User: Which surface of the target, a DUF2141 domain-containing protein from Hyphomicrobiales, does this nanobody cover?

Target: MLRTSIALAALLASVVPSAAADLSITVEGLRNRTGSLSVCLFRDSAEFPDCGASKSAIRRTVPASAAGQPIRFRDLAPGAYAVTVLHDENSDGKLDTNLLGIPKEGVGITNNRLPRFSAPTFGDARIEMPAGRRQTVTLVYW

Starting nanobody: EVQLVESGGGLVQAGGSLRLSCVASGIIISDEQMAWYRQPPGNERDWVATIVDDRTFYADSVKGRFTVSRDNAKNTLYLQMNSLEPEDTATYYCWDDERQIWGQGTLVTVSS

Backbone model:
């Protein structure tokens, strides 16, 4: 009785090593290095992909001239995340769109499965941490 | 309280080499994403190189000529600059990406 209980407790303790990890995003496919990159990390699927309205998304803005370096989000708990990237070429902080509501600026998501004719879903961009801790996002321009 | 202090700048002829140092205090740089930037006279700061964990990244203009490294025991970031060209003339700054902190800068002048 006592020996079996001790063995069970030891097995439960061995699950702890699934700790937080850093997410590293490398952005590729910029058509120019003018302006800035706005990177938005979502955990709440209901808020995705609207970075501006999100209360819980973590935001990073870097100069587009520095796009070759990774953009890092530290200490992410294990679980599902999604990332959006916007190339704001005029640095106005807004998503410019054409007459059909299609973004005029470079846009990307994790997994590089940006839908052609609809807004992306959290599932399109979903990655699992810590396994997905290194991501390359390729921008699309329309 | 957190400080980044660059040194090693100076005047060098084209084709020459310099090694810049950035000594950090008040932080431990071993887990940080650290970078070098440079500001040419009359221009904005440009990204040069980044080190994070065991990975290094370089701007196209310096790739193959510059090497970023660090010595965690000395809490020091380095930039080895080889095959220097006059367009490398700038004030070079150390940057801690997470804390968003700049050093004071060290001037590098490359003469023809």

Reply: It covers a loop and the neighbouring strands. With each chain numbered sequentially, the target's loop residues Ala66, Gly68, Gln69 and Pro70 meet mainly the nanobody's framework and CDR2, while the target's Arg72, Arg74 and Arg134 face the CDRs. All structures and changes in binding here are computed, not measured.

User: What does glutamate in place of Asp31 do in CDR1?

Reply: It is predicted to be strongly deleterious. Asp31 hydrogen-bonds to the target's Arg72 through a backbone contact, and the mutant has no reliable placement. Since the swap keeps both backbone and charge, that contact doesn't explain the loss.

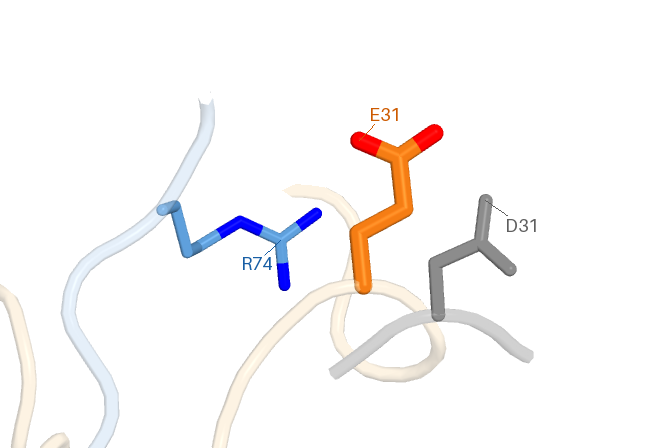
Glutamate in place of Asp31 near Arg74, with the old side chain gray, the new one orange and the target blue. In every panel, a dashed line is a polar contact in that particular model; the text follows the consensus of the predictions, so the two can differ.

User: And tyrosine in place of Asp53, with aspartate in place of Glu98?

Reply: This mutant is predicted to bind more tightly and becomes the best design so far. In CDR3, Glu98 forms a salt bridge with the target's Arg74; Asp98 keeps it and also pairs with Arg72. In CDR2, Asp53 only grazes the target's Arg72, and Tyr53 grazes Asp22 and Arg72. The binder's Val52 and Arg55 stop packing against Arg72 and Arg134, respectively. The added charge pairing may help, but this comparison cannot separate the swaps.

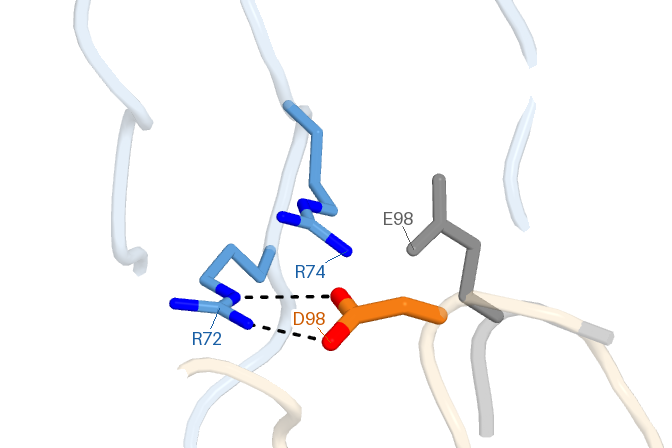
Aspartate in place of Glu98, with the target's Arg72 and Arg74.

User: Building on that, what about threonine in place of Ile28 and glutamate in place of Asp98?

Reply: The pair is predicted to impair binding severely. Ile28 in CDR1 has no lasting target contact, whereas Asp98 bridges the target's Arg72 and Arg74. The mutant's position is uncertain, and either swap could be responsible.

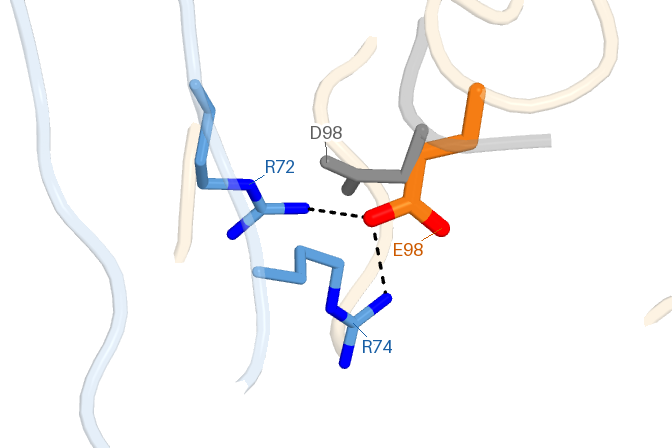
Glutamate in place of Asp98, with the target's Arg72 and Arg74.

User: How does tryptophan in place of Asp98 fare?

Reply: It is predicted to bind far more weakly. No dependable arrangement emerges, probably because a bulky, neutral ring cannot replace a small carboxylate's salt bridges to the target's Arg72 and Arg74.

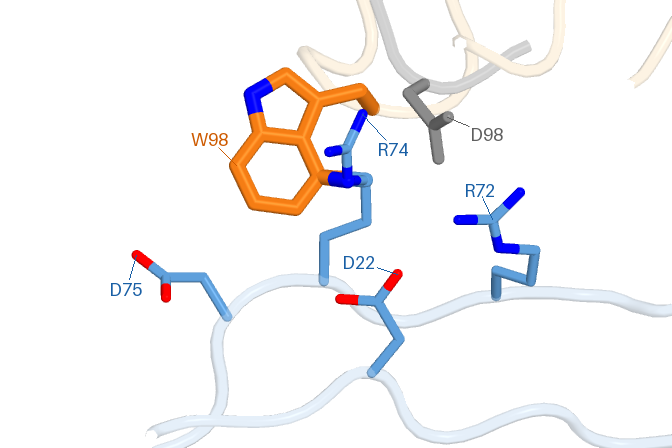
Tryptophan in place of Asp98, with the target's Asp22, Arg72, Arg74 and Asp75.

User: What about arginine in place of Thr50 in CDR2?

Reply: That swap is predicted to be highly deleterious. Thr50 rests against the target's Gln69 and hydrogen-bonds to it, as do the framework's Trp47 and, by hydrogen bond alone, Tyr37. The mutant cannot be placed with confidence; a long, charged side chain may crowd this cluster.

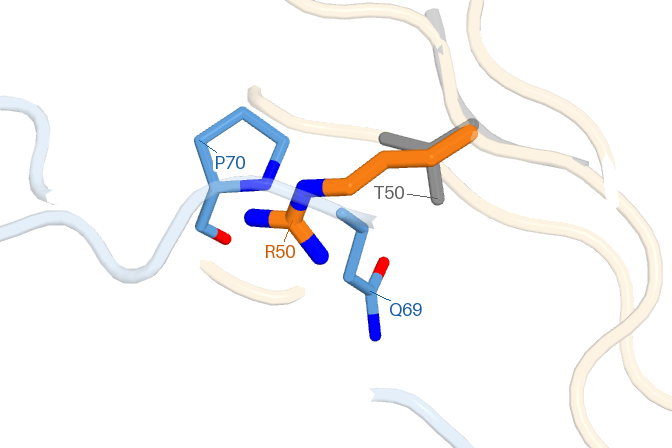
Arginine in place of Thr50, laid onto the earlier design's pose, with the target's Gln69 and Pro70.

User: Suppose we put serine in place of Asp31 and arginine in place of Tyr53?

Reply: Much weaker binding is predicted. Asp31's backbone contact and Tyr53's light touch both involve the target's Arg72, and the mutant finds no convincing fit. Removing an acid and adding a base near that arginine plausibly hurts, though neither swap is isolated.

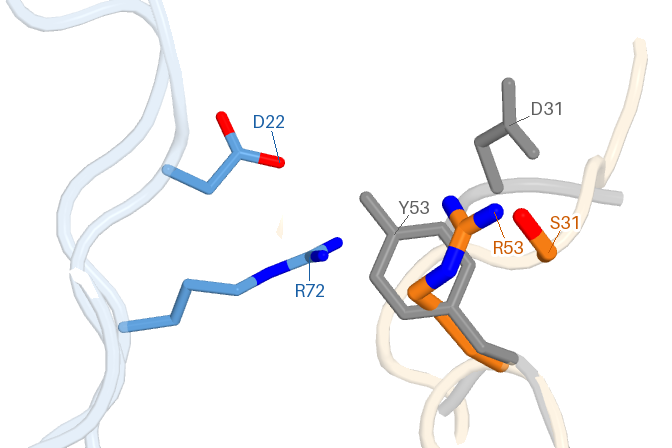
Arginine in place of Tyr53 and serine in place of Asp31, laid onto the earlier pose, with the target's Asp22 and Arg72.

User: And leucine in place of Arg55, with proline in place of Asp98?

Reply: Together they are predicted to impair binding greatly, leaving the complex poorly defined. Leucine removes a positive charge from CDR2 near the target's Arg134, but proline removes the acid that pairs with Arg72 and Arg74 and may distort CDR3. Leucine's own effect stays unknown.

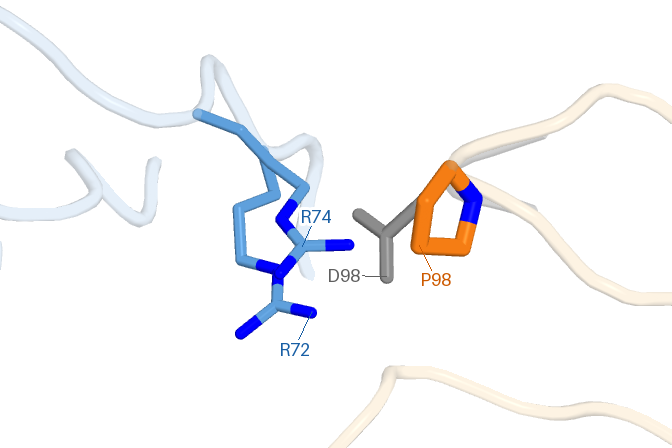
Proline in place of Asp98, laid onto the earlier pose, with the target's Arg72 and Arg74.

User: What happens with serine in place of Asp97 and glycine in place of Asp98?

Reply: This mutant is predicted to bind much more weakly. In the best design so far, Asp97 forms a salt bridge with the target's Arg60, while Asp98 engages Arg72 and Arg74. Stripping these charges from CDR3 likely explains why no clear binding mode remains.

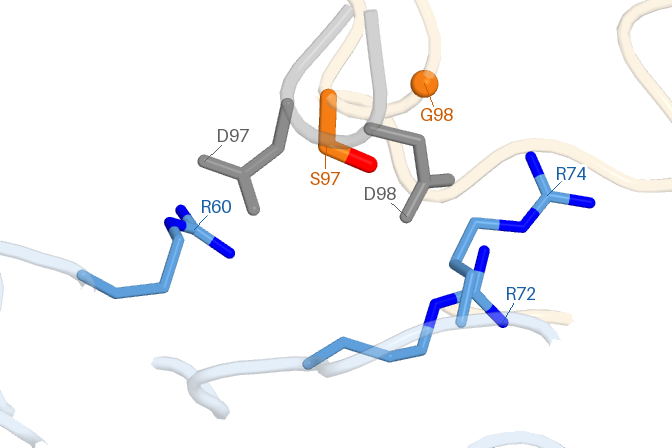
Glycine in place of Asp98 and serine in place of Asp97, laid onto the earlier pose, with the target's Arg60, Arg72 and Arg74.

User: What does glutamate in place of Asp98 do alone?

Reply: It is predicted to be strongly deleterious, with no trustworthy placement. Glutamate keeps the charge but adds a methylene, so the pairing with the target's Arg72 and Arg74 seems to depend on length too. This also suggests that Asp98 contributes to the earlier gain.

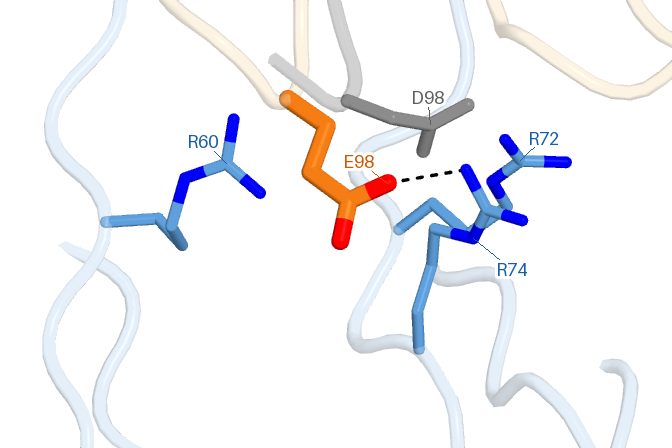
Glutamate in place of Asp98, with the target's Arg60, Arg72 and Arg74.

User: How about tyrosine in place of Asp31 and asparagine in place of Phe57?

Reply: These swaps are predicted to impair binding sharply. Asp31 contacts the target's Arg72, and Phe57 in CDR2 lies against Gln69 and Pro70. The mutant's contacts are unresolved. Aromatic rings pack well on proline, so asparagine may be a poor substitute, but the change at 31 could also be responsible.

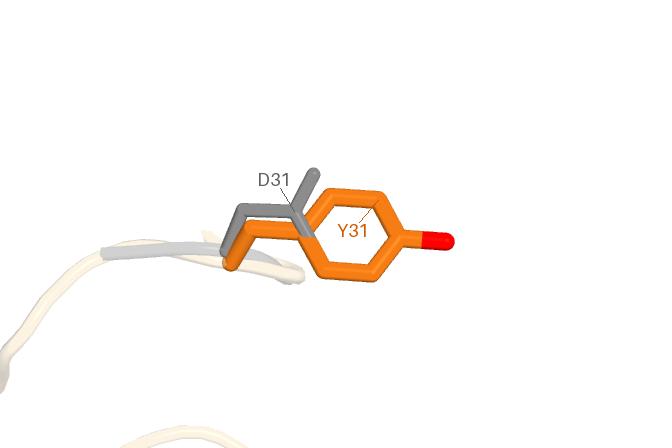
Tyrosine in place of Asp31, laid onto the earlier pose, with no target residue close enough to draw.

User: And glutamate in place of Val52, with tryptophan in place of Asp98?

Reply: The prediction is for far weaker binding, without a settled position. Val52 only brushes the target's Pro70 and Arg72. Tryptophan at 98 gives up the salt bridges and is already predicted to be very damaging alone, so this says little about Glu52.

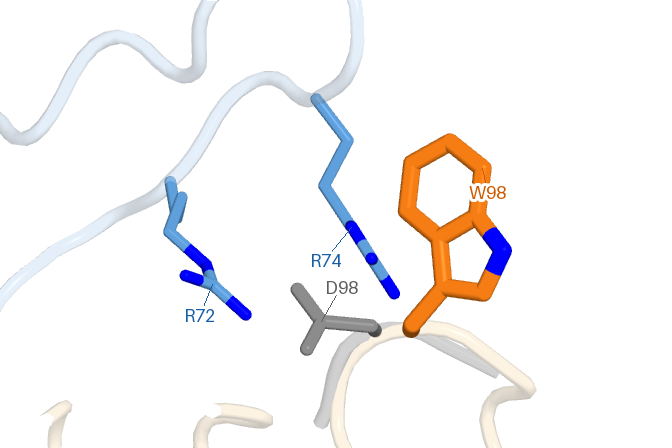
Tryptophan in place of Asp98, laid onto the earlier pose, with the target's Arg72 and Arg74.

User: What about glutamate in place of Arg55?

Reply: It is predicted to be beneficial, and this mutant becomes the best design so far. Arg55 holds a positive charge close to the target's Arg134, whereas Glu55 forms a salt bridge with it. As this is the only swap, turning repulsion into attraction is the likely reason.

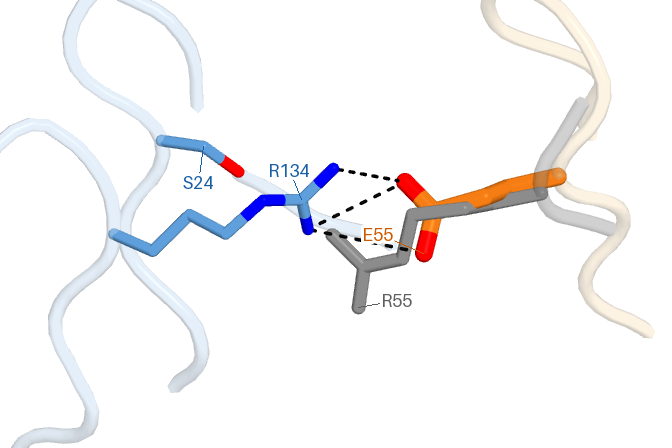
Glutamate in place of Arg55, with the target's Ser24 and Arg134.

User: With Glu55 kept, what does phenylalanine in place of Tyr53 do?

Reply: It is predicted to bind far more weakly. Tyr53 lightly touches the target's Asp22 and Arg72, while Phe53 brushes only Arg72. The hydroxyl seems to matter, but such faint contacts don't explain so large a drop.

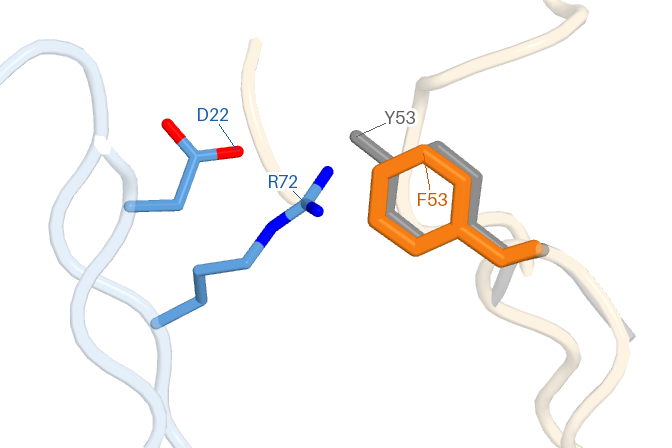
Phenylalanine in place of Tyr53, with the target's Asp22 and Arg72.

User: And lysine in place of Phe57, with isoleucine in place of Asp97?

Reply: The combination is predicted to be very deleterious, and the mutant has no well-defined fit. It gives up the ring against the target's Gln69 and Pro70 and the acid paired with Arg60. Either loss could account for the result.

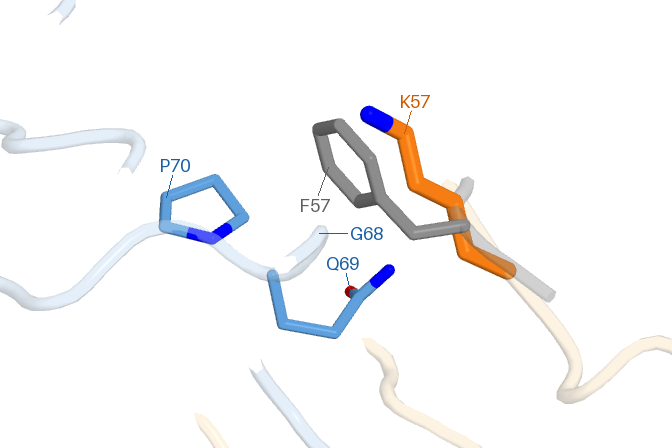
Lysine in place of Phe57, with the target's Gly68, Gln69 and Pro70.

User: How does glutamate in place of Asp98 fare now that Glu55 is present?

Reply: It is predicted to impair binding heavily. This time the contacts are resolved: Glu98 keeps the packing and salt bridge with the target's Arg74 but loses the bridge to Arg72, against which the binder's Val52 now packs. The shorter aspartate appears better placed to engage Arg72 and Arg74 together.

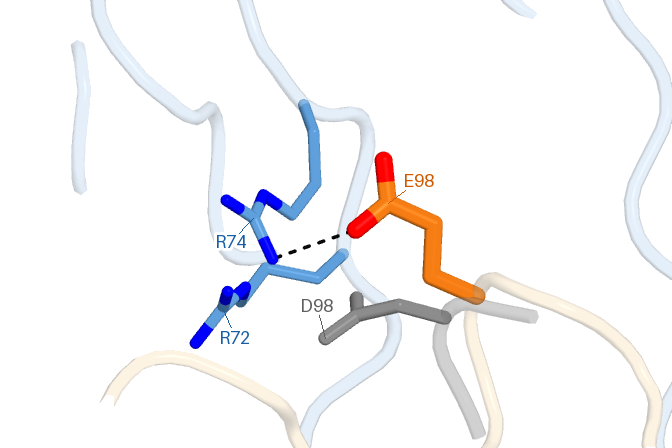
Glutamate in place of Asp98, with the target's Arg72 and Arg74.

User: What about glutamate in place of Val52 and isoleucine in place of Phe57?

Reply: Binding is predicted to be much weaker, with the placement in doubt. Val52 skims the target's Pro70 and Arg72, and Phe57 covers Gln69 and Pro70. A branched side chain may not reproduce the ring's flat face, or a charge at 52 may fit badly; the effects cannot be separated.

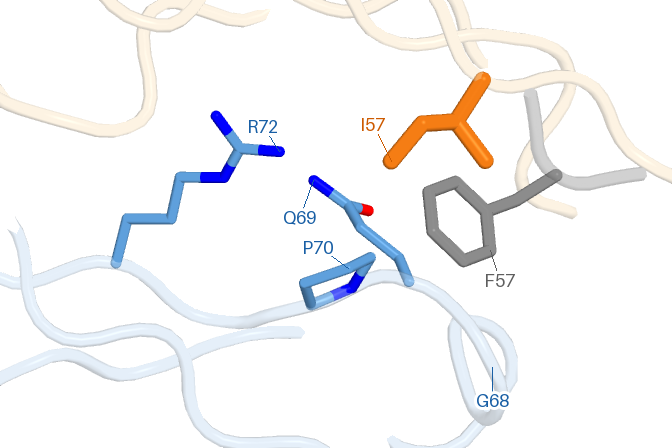
Isoleucine in place of Phe57, with the target's Gly68, Gln69, Pro70 and Arg72.

User: Which design comes out best, and what does this target want?

Reply: The best carries Tyr53, Glu55 and Asp98. It is predicted to bind far more tightly than the starting nanobody, with moderate confidence in its interface.

Its sequence: EVQLVESGGGLVQAGGSLRLSCVASGIIISDEQMAWYRQPPGNERDWVATIVYDETFYADSVKGRFTVSRDNAKNTLYLQMNSLEPEDTATYYCWDDDRQIWGQGTLVTVSS

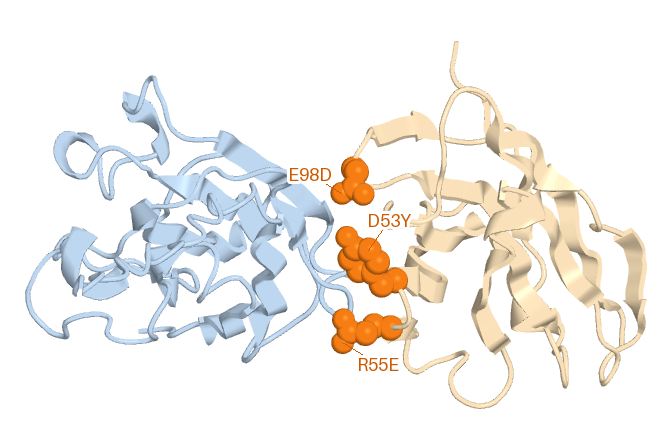
The whole final complex, with the target pale blue, the binder pale orange and the side chains that differ from the start as orange spheres.

The predictions favor acids facing the target's arginines: the binder's Glu55 against Arg134, Asp97 against Arg60, Glu32 against Arg74, and Asp98 against Arg72 and Arg74. The evidence is clearest at 55 and at 98, where the acid should be the short one.

On the target's loop, they favor keeping the binder's Tyr37, Trp47 and Thr50 hydrogen-bonded to Gln69, Gln33 bonded to the backbone of Pro70, and the Phe57 ring against Gln69 and Pro70. Of these, only Thr50 is changed alone, and Gln33, Tyr37 and Trp47 are untested. Asp31 and Tyr53 are also worth keeping, since even conservative swaps fare badly.

The predictions argue against a positive charge facing the target's Arg134, a long, charged side chain at the binder's position 50, and a longer or uncharged one at 98.